Biochemist: A tyrosine stands out among the glutamates of this site on the sulfurtransferase-like selenium metabolism protein YedF, from the Terrabacteria group.

The target is: MKHTQGERNLKMSGKVVCIATDKMGHGNDELGSKLMKAFVYALTEAEELPSHVLLYNGGAYLSQEGAETVEDLKKLEEKGVEILTCGTCTEFFNISETVAVGAITNMYEIVEICTEADSVIRP

The starting minibinder is: GPSGLTPAQRVDARFERWGTQIEQQMPLPEAIAKYERQIRAIERSQESPTYSEEEKAYNRAMREKNLARLRELRALQ

Folding the sequences together gives this model.
């Protein structure tokens, strides 16, 4: 039986969220963008929070300055969720200097986080 | 855009913005472990056949910032 550890353990999901695109699902891009915004917002209200949100490829735009998702990602960060954006991706898109929330990571950290996770959620 | 910055300037700007925000949400041992994980990942990237030399150089500069912060946190122990 584990002792409750305060604020971090209220977020102690072994779950990791990997977001590879700024458009949830395939079909209509405008709708996909609205769905991804809704997913991130709803995640801020989840009773069990992931330990990490990992952003790569098109998902790297979610932490970009001006993106509609930035405020909700900041809310997750305030609750102790680590927001990590792939540095290869931000360099490729030339947006490394305008990441507005979280930190930049590399693929070795992403793999370590994913392999230690209990489950990976990919919206 | 900001691609005119040197690697050291890019690291300084990013580290000041992000280097301490999430650690304020963590107990000290977790914050230490976070920096240790990041340093380990950077070190592994240096032998990667898929990272460019520019990416490796940026990561080495970030490693130095992470090491400096890790030393400060360990001194609080």
């Amino acid at each position: 039986m584990k002792h409750t550890q305060g604020e971090r353990n209220l977020k102690m999901s072994g779950k990791v969220v990997c977001i590879a695109t700024d458009k949830m699902g395939h079909g209509n891009d405008e709708l996909g963008s609205k769905l991804m915004k809704a997913f991130v917002y709803a995640l801020t209200e989840a009773e069990e929070l992931p330990s990490h949100v990992l952003l790569y490829n098109g998902g790297a735009y979610l932490s970009q300055e001006g993106a509609e998702t930035v405020e909700d990602l900041k809310k997750l960060e305030e609750k102790g969720v680590e927001i990590l954006t792939c540095g290869t991706c931000t360099e490729f898109f030339n947006i490394s200097e305008t990441v507005a929330v979280g930190a930049i990571t590399n693929m070795y950290e992403i793999v370590e986080i994913c392999t230690e996770a209990d489950s990976v959620i990919r919206p | 855009g900001p691609s005119g910055l040197t690697p050291a300037q890019r690291v300084d700007a990013r580290f000041e913005r992000w280097g301490t925000q999430i650690e304020q949400q963590m107990p000290l041992p977790e914050a230490i472990a976070k920096y240790e994980r990041q340093i380990r990942a950077i070190e592994r990237s240096q032998e990667s056949p898929t990272y460019s030399e520019e990416e490796k150089a940026y990561n080495r500069a970030m490693r130095e910032k992470n090491l400096a912060r890790l030393r400060e946190l360990r001194a609080l122990q």

Structural biologist: Every structure and outcome we discuss is a model's prediction, plausible but unconfirmed by experiment.

Biochemist: What does A41I do in the binder's second helix?

Structural biologist: Ala41 rests against target Tyr108 and Glu109. The candidate is inferior by the score, so the start remains our baseline. The binder cannot be placed reliably, which suggests that a branched side chain doesn't fit here.

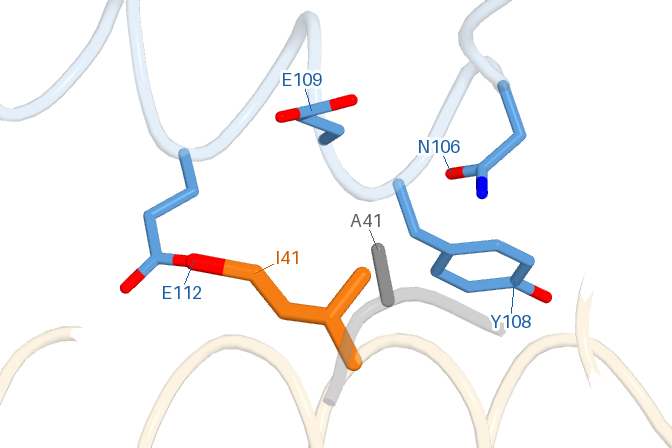
A41I near target Tyr108 and Glu109, with the old side chain gray, the new one orange and target residues blue. In every panel, a dashed line is a polar contact in that particular model; the text follows the consensus of the predictions, so the two can differ.

Biochemist: And Q38A, a turn earlier?

Structural biologist: Gln38 only grazes target Glu109. By the score, alanine is superior, and it enters the baseline. It also grazes Glu109, while binder Lys34 and Tyr58 gain packing against target Glu82 and Ile104. A smaller residue may let the helices settle closer.

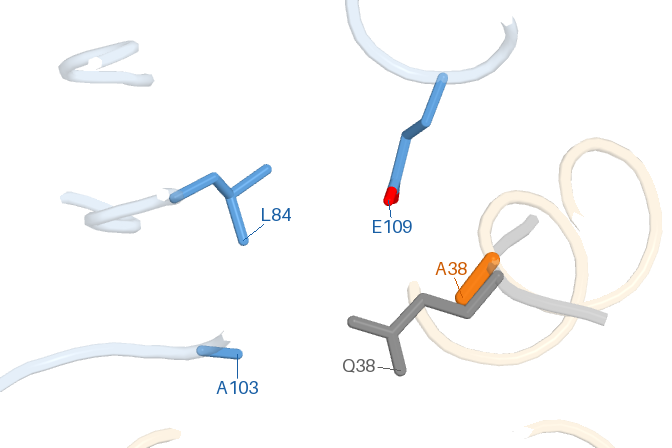
Q38A beside target Leu84, Ala103 and Glu109.

Biochemist: What about L5D+R17A+K34L+E55A?

Structural biologist: Leu5 brushes target Glu97, Arg17 skims target Val99 and Ala100, Lys34 forms a salt bridge with target Glu82, and Glu55 hydrogen-bonds to target Thr88. This set is inferior and is dropped. The binder sits differently, with Leu34 near target Thr88, Ala55 on target Ala103, and the other two disengaged. Losing polar contacts may matter, but no substitution is isolated.

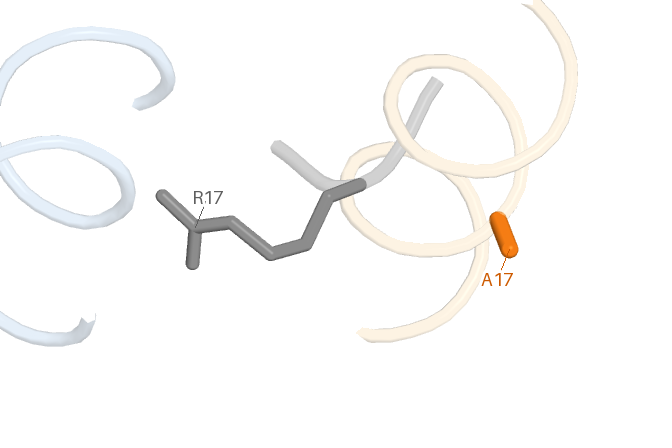
R17A, with the earlier binder superimposed on the candidate.

Biochemist: How does A38H fare?

Structural biologist: Ala38 has just that light touch on target Glu109. Histidine scores as inferior, so alanine stays. His38 hydrogen-bonds to target Glu82 and Glu109, but the binder shifts and its Arg37 stops packing against target Glu112. The extra bulk probably costs more than those bonds return.

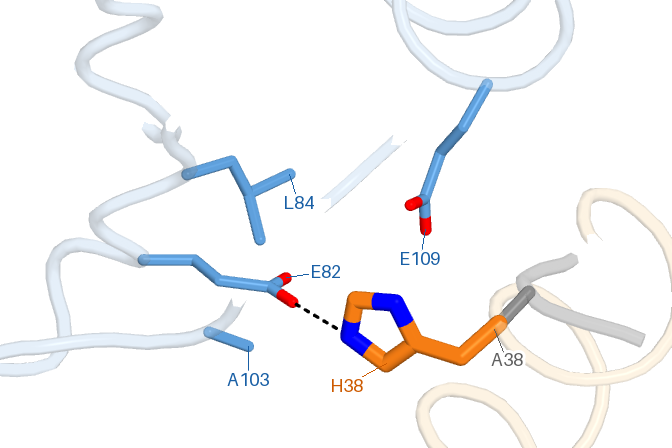
A38H among target Glu82, Leu84, Ala103 and Glu109.

Biochemist: And Q25H, in the first helix?

Structural biologist: Gln25 lies against target Glu78. This candidate is superior by the score and becomes the baseline. His25 keeps the packing and adds a hydrogen bond to the Glu78 backbone, which may secure this end of the helix.

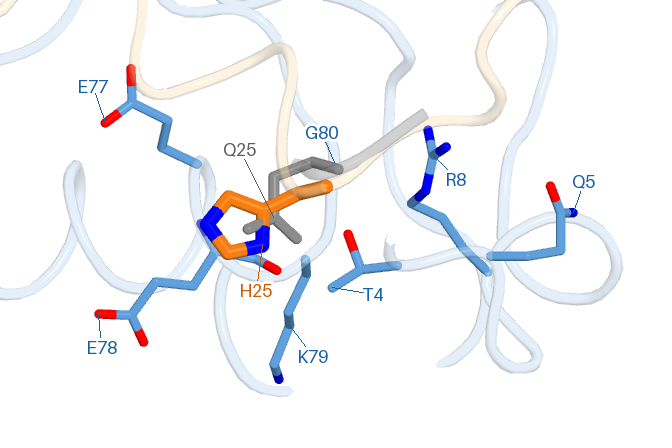
Q25H near target Glu77, Glu78 and Gly80.

Biochemist: What comes of R10F+I22Y+S45D+E55G?

Structural biologist: The target partners are Glu97 for Arg10; Glu77, Gly80 and Glu82 for Ile22; Tyr108 for Ser45; and Thr88 for Glu55. The result is far inferior, and the baseline holds. The pose moves, no new residue keeps a steady contact, and binder Glu30 loses its salt bridge to target Arg8. Disturbing all three helices together is probably too much.

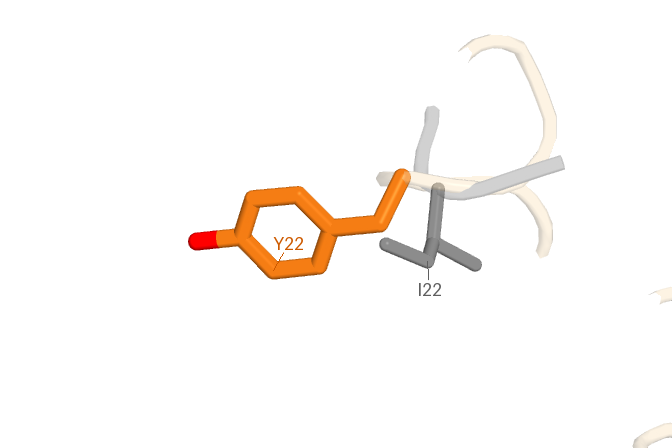
I22Y, with the earlier binder overlaid on the candidate.

Biochemist: And I22K+R37T+R40Y+Y51W?

Structural biologist: Ile22 sits as before. Arg37 pairs with target Glu82 and Glu109, Arg40 with target Glu112, and Tyr51, in a loop, meets target Tyr108 and the Met107 backbone. The score marks this candidate far inferior, so nothing is kept. No dependable placement emerges. Removing two arginines that face an acidic patch is a plausible cause, though the other substitutions could contribute.

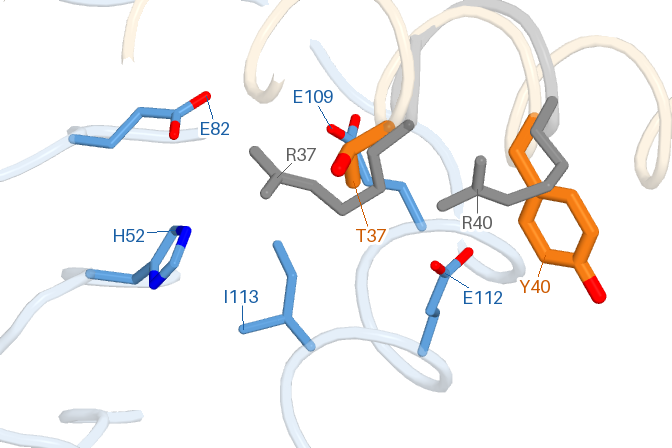
R37T and R40Y overlaid on the earlier pose, near target Glu82, Glu109 and Glu112.

Biochemist: What does Y58F do in the third helix?

Structural biologist: Tyr58 skims target Ile104. Phenylalanine is inferior here and is set aside. It makes no lasting contact, and binder Trp18 and Ser48 lose hydrogen bonds to target Val99 and Tyr108. The hydroxyl's effect seems indirect.

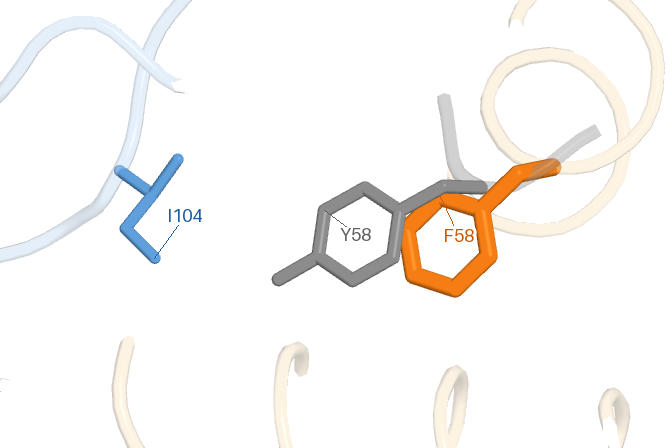
Y58F beside target Ile104.

Biochemist: And R14L, back in the first helix?

Structural biologist: Arg14 leans on target Ile104 and hydrogen-bonds to the backbone of target Gly102. Leucine comes out inferior, leaving the baseline unchanged. It only brushes target Ser96, Val99 and Ile104, and probably lacks both the reach and the hydrogen-bond donor this spot favors.

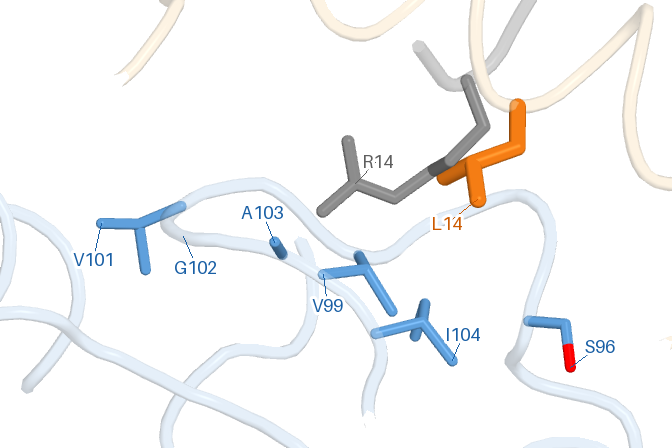
R14L near target Ser96, Val99, Gly102 and Ile104.

Biochemist: How does H25R+A38R+E55D+Y58F compare?

Structural biologist: His25 holds target Glu78, Glu55 bonds to target Thr88, and Ala38 and Tyr58 graze target Glu109 and Ile104. Far inferior by the score, this candidate is discarded. Arg25 forms a salt bridge with target Glu77, but the binder shifts, Arg38 makes only glancing contacts, and Asp55 and Phe58 disengage. Bulk at binder position 38 may again be a problem, though it isn't isolated here.

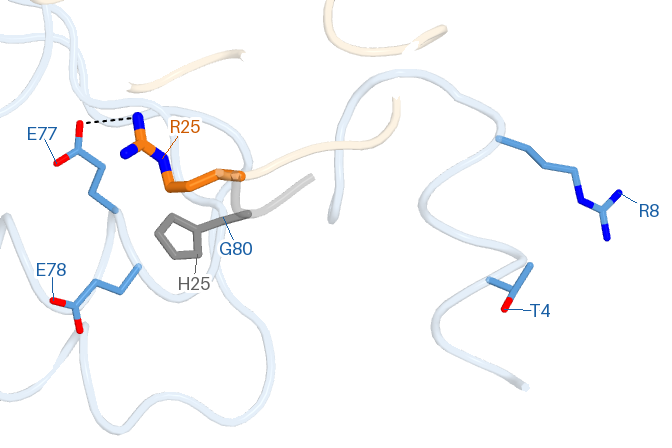
H25R near target Glu77, Glu78 and Gly80.

Biochemist: What about R14W+I22Q?

Structural biologist: Arg14 meets target Gly102 and Ile104, and Ile22 covers target Glu77, Gly80 and Glu82. The pair is far superior by the score, and both carry forward. Trp14 spreads over target Glu97, Val99, Ala103 and Ile104 and hydrogen-bonds to the Val99 backbone, while Gln22 meets target Gly102. Binder Arg17 also gains a salt bridge with target Glu65. An indole offers a broad surface plus a donor, which may explain the gain, although Gln22 could share the credit.

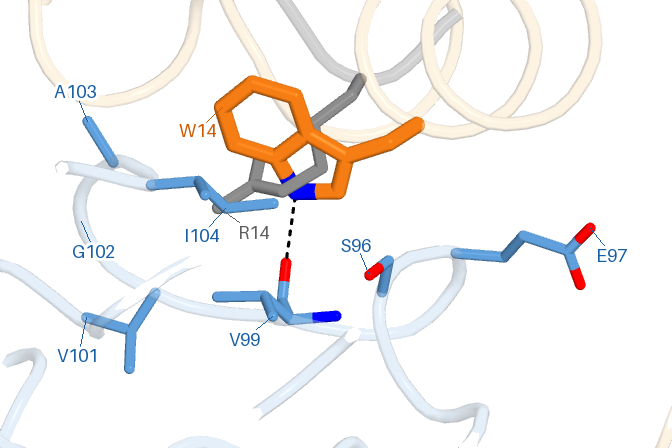
R14W among target Glu97, Val99, Ala103 and Ile104.

Biochemist: And W14L+Y58F?

Structural biologist: Trp14 has the contacts just described, and Tyr58 now rests on target Glu91. This pair scores as inferior, so neither is adopted. Phe58 reaches target Glu91, Ser96 and Ile104, but Leu14 retains only Ile104 and loses the backbone hydrogen bond. That loss is a likely cause, consistent with R14L, though Y58F on its own is also inferior in the earlier baseline.

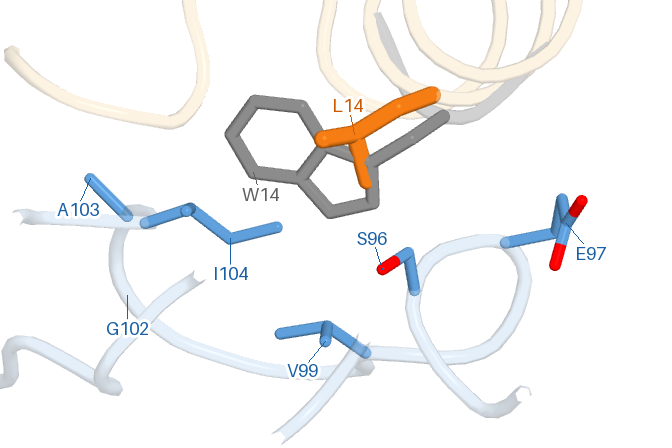
W14L near target Glu97, Val99, Ala103 and Ile104.

Biochemist: What does A13V do, one residue earlier in the first helix?

Structural biologist: Ala13 just reaches target Glu97. The score is essentially level, and the baseline keeps alanine. Val13 lies more fully against Glu97, but a little nonpolar contact with a charged residue apparently adds little.

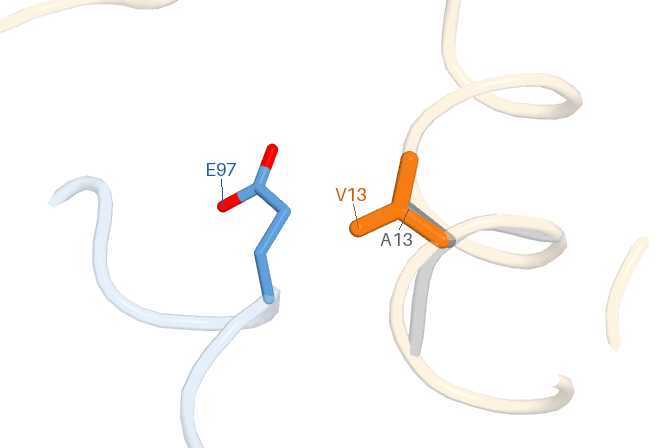
A13V beside target Glu97.

Biochemist: And H25R by itself?

Structural biologist: His25 now lies against target Glu77 and Glu78, without its backbone hydrogen bond. The candidate is comparable by the score, so histidine stays. Arg25 keeps both contacts and forms a salt bridge with Glu77, but it also approaches target Lys74. Attraction and repulsion may roughly cancel.

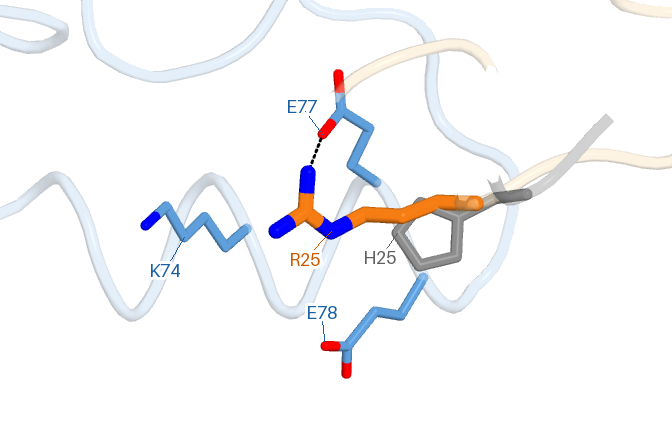
H25R near target Lys74, Glu77 and Glu78.

Biochemist: What comes of W18V+I42N+Y58F+N59D?

Structural biologist: Trp18, in the first helix, covers target Glu65, Val99 and Ala100, and Tyr58 touches target Glu91. Ile42 and Asn59, in the second and third helices, both graze target Asn106. The score rates this candidate superior, and all four join the baseline. Val18 and Asn42 make only light contacts, Phe58 lies across target Glu91, Ser96 and Ile104, and Asp59 hydrogen-bonds to Asn106. Binder Arg17 gains backbone hydrogen bonds to target Glu97 and Val99, perhaps because its smaller neighbor leaves room. No single substitution can take the credit.

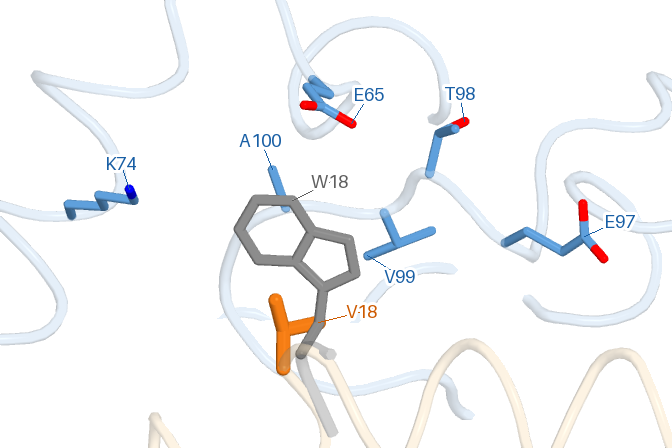
W18V near target Glu65, Val99 and Ala100.

Biochemist: How about R17E+K34R+N42E+M62A?

Structural biologist: Arg17 has those backbone bonds and its bridge to target Glu65. Lys34 pairs with target Glu82, Asn42 skims target Asn106, and Met62, in the third helix, rests on target Ile104. The set is inferior by the score, and the baseline stands. Arg34 keeps the salt bridge and Glu42 the light touch, but Glu17 and Ala62 lose contact, and binder Trp14 loses its hydrogen bond. Reversing a charge that faces Glu65 plausibly hurts, as may removing the methionine.

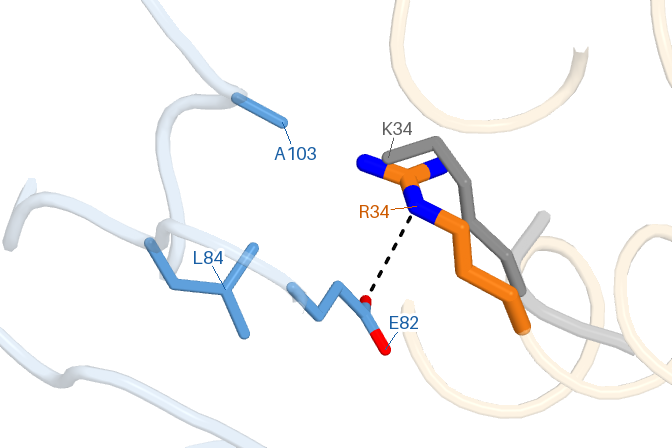
K34R beside target Glu82, Leu84 and Ala103.

Biochemist: Which design is best overall?

Structural biologist: The one carrying R14W+W18V+I22Q+Q25H+Q38A+I42N+Y58F+N59D. It is far superior to the start by the score, and its interface is predicted with confidence.

Its sequence is: GPSGLTPAQRVDAWFERVGTQQEQHMPLPEAIAKYERAIRANERSQESPTYSEEEKAFDRAMREKNLARLRELRALQ

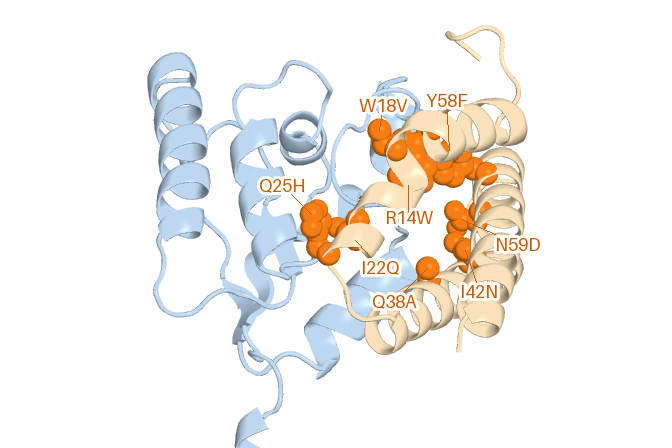
The final complex, with the target pale blue, the binder pale orange and side chains that differ from the start as orange spheres.

Biochemist: So what does this target want from a binder?

Structural biologist: In the binder's first helix, the predictions favor a large side chain with a hydrogen-bond donor at 14, best seen as tryptophan over target Val99, Ala103 and Ile104, accompanied by glutamine at 22. Histidine or arginine suits 25. They also favor positive charges facing the target's glutamates: binder Arg17 toward Glu65, Lys34 toward Glu82, and Arg37 and Arg40 toward Glu112.

Target Tyr108 stays surrounded by binder Ala41, Arg44, Ser45, Ser48 and Tyr51. From the third helix, Phe58 and Met62 cover target Ile104 and Asp59 bonds to target Asn106, though phenylalanine is favored only in that last adopted combination. The predictions argue against bulk at binder positions 38 and 41, leucine at 14, and sets of substitutions that strip away the interface arginines.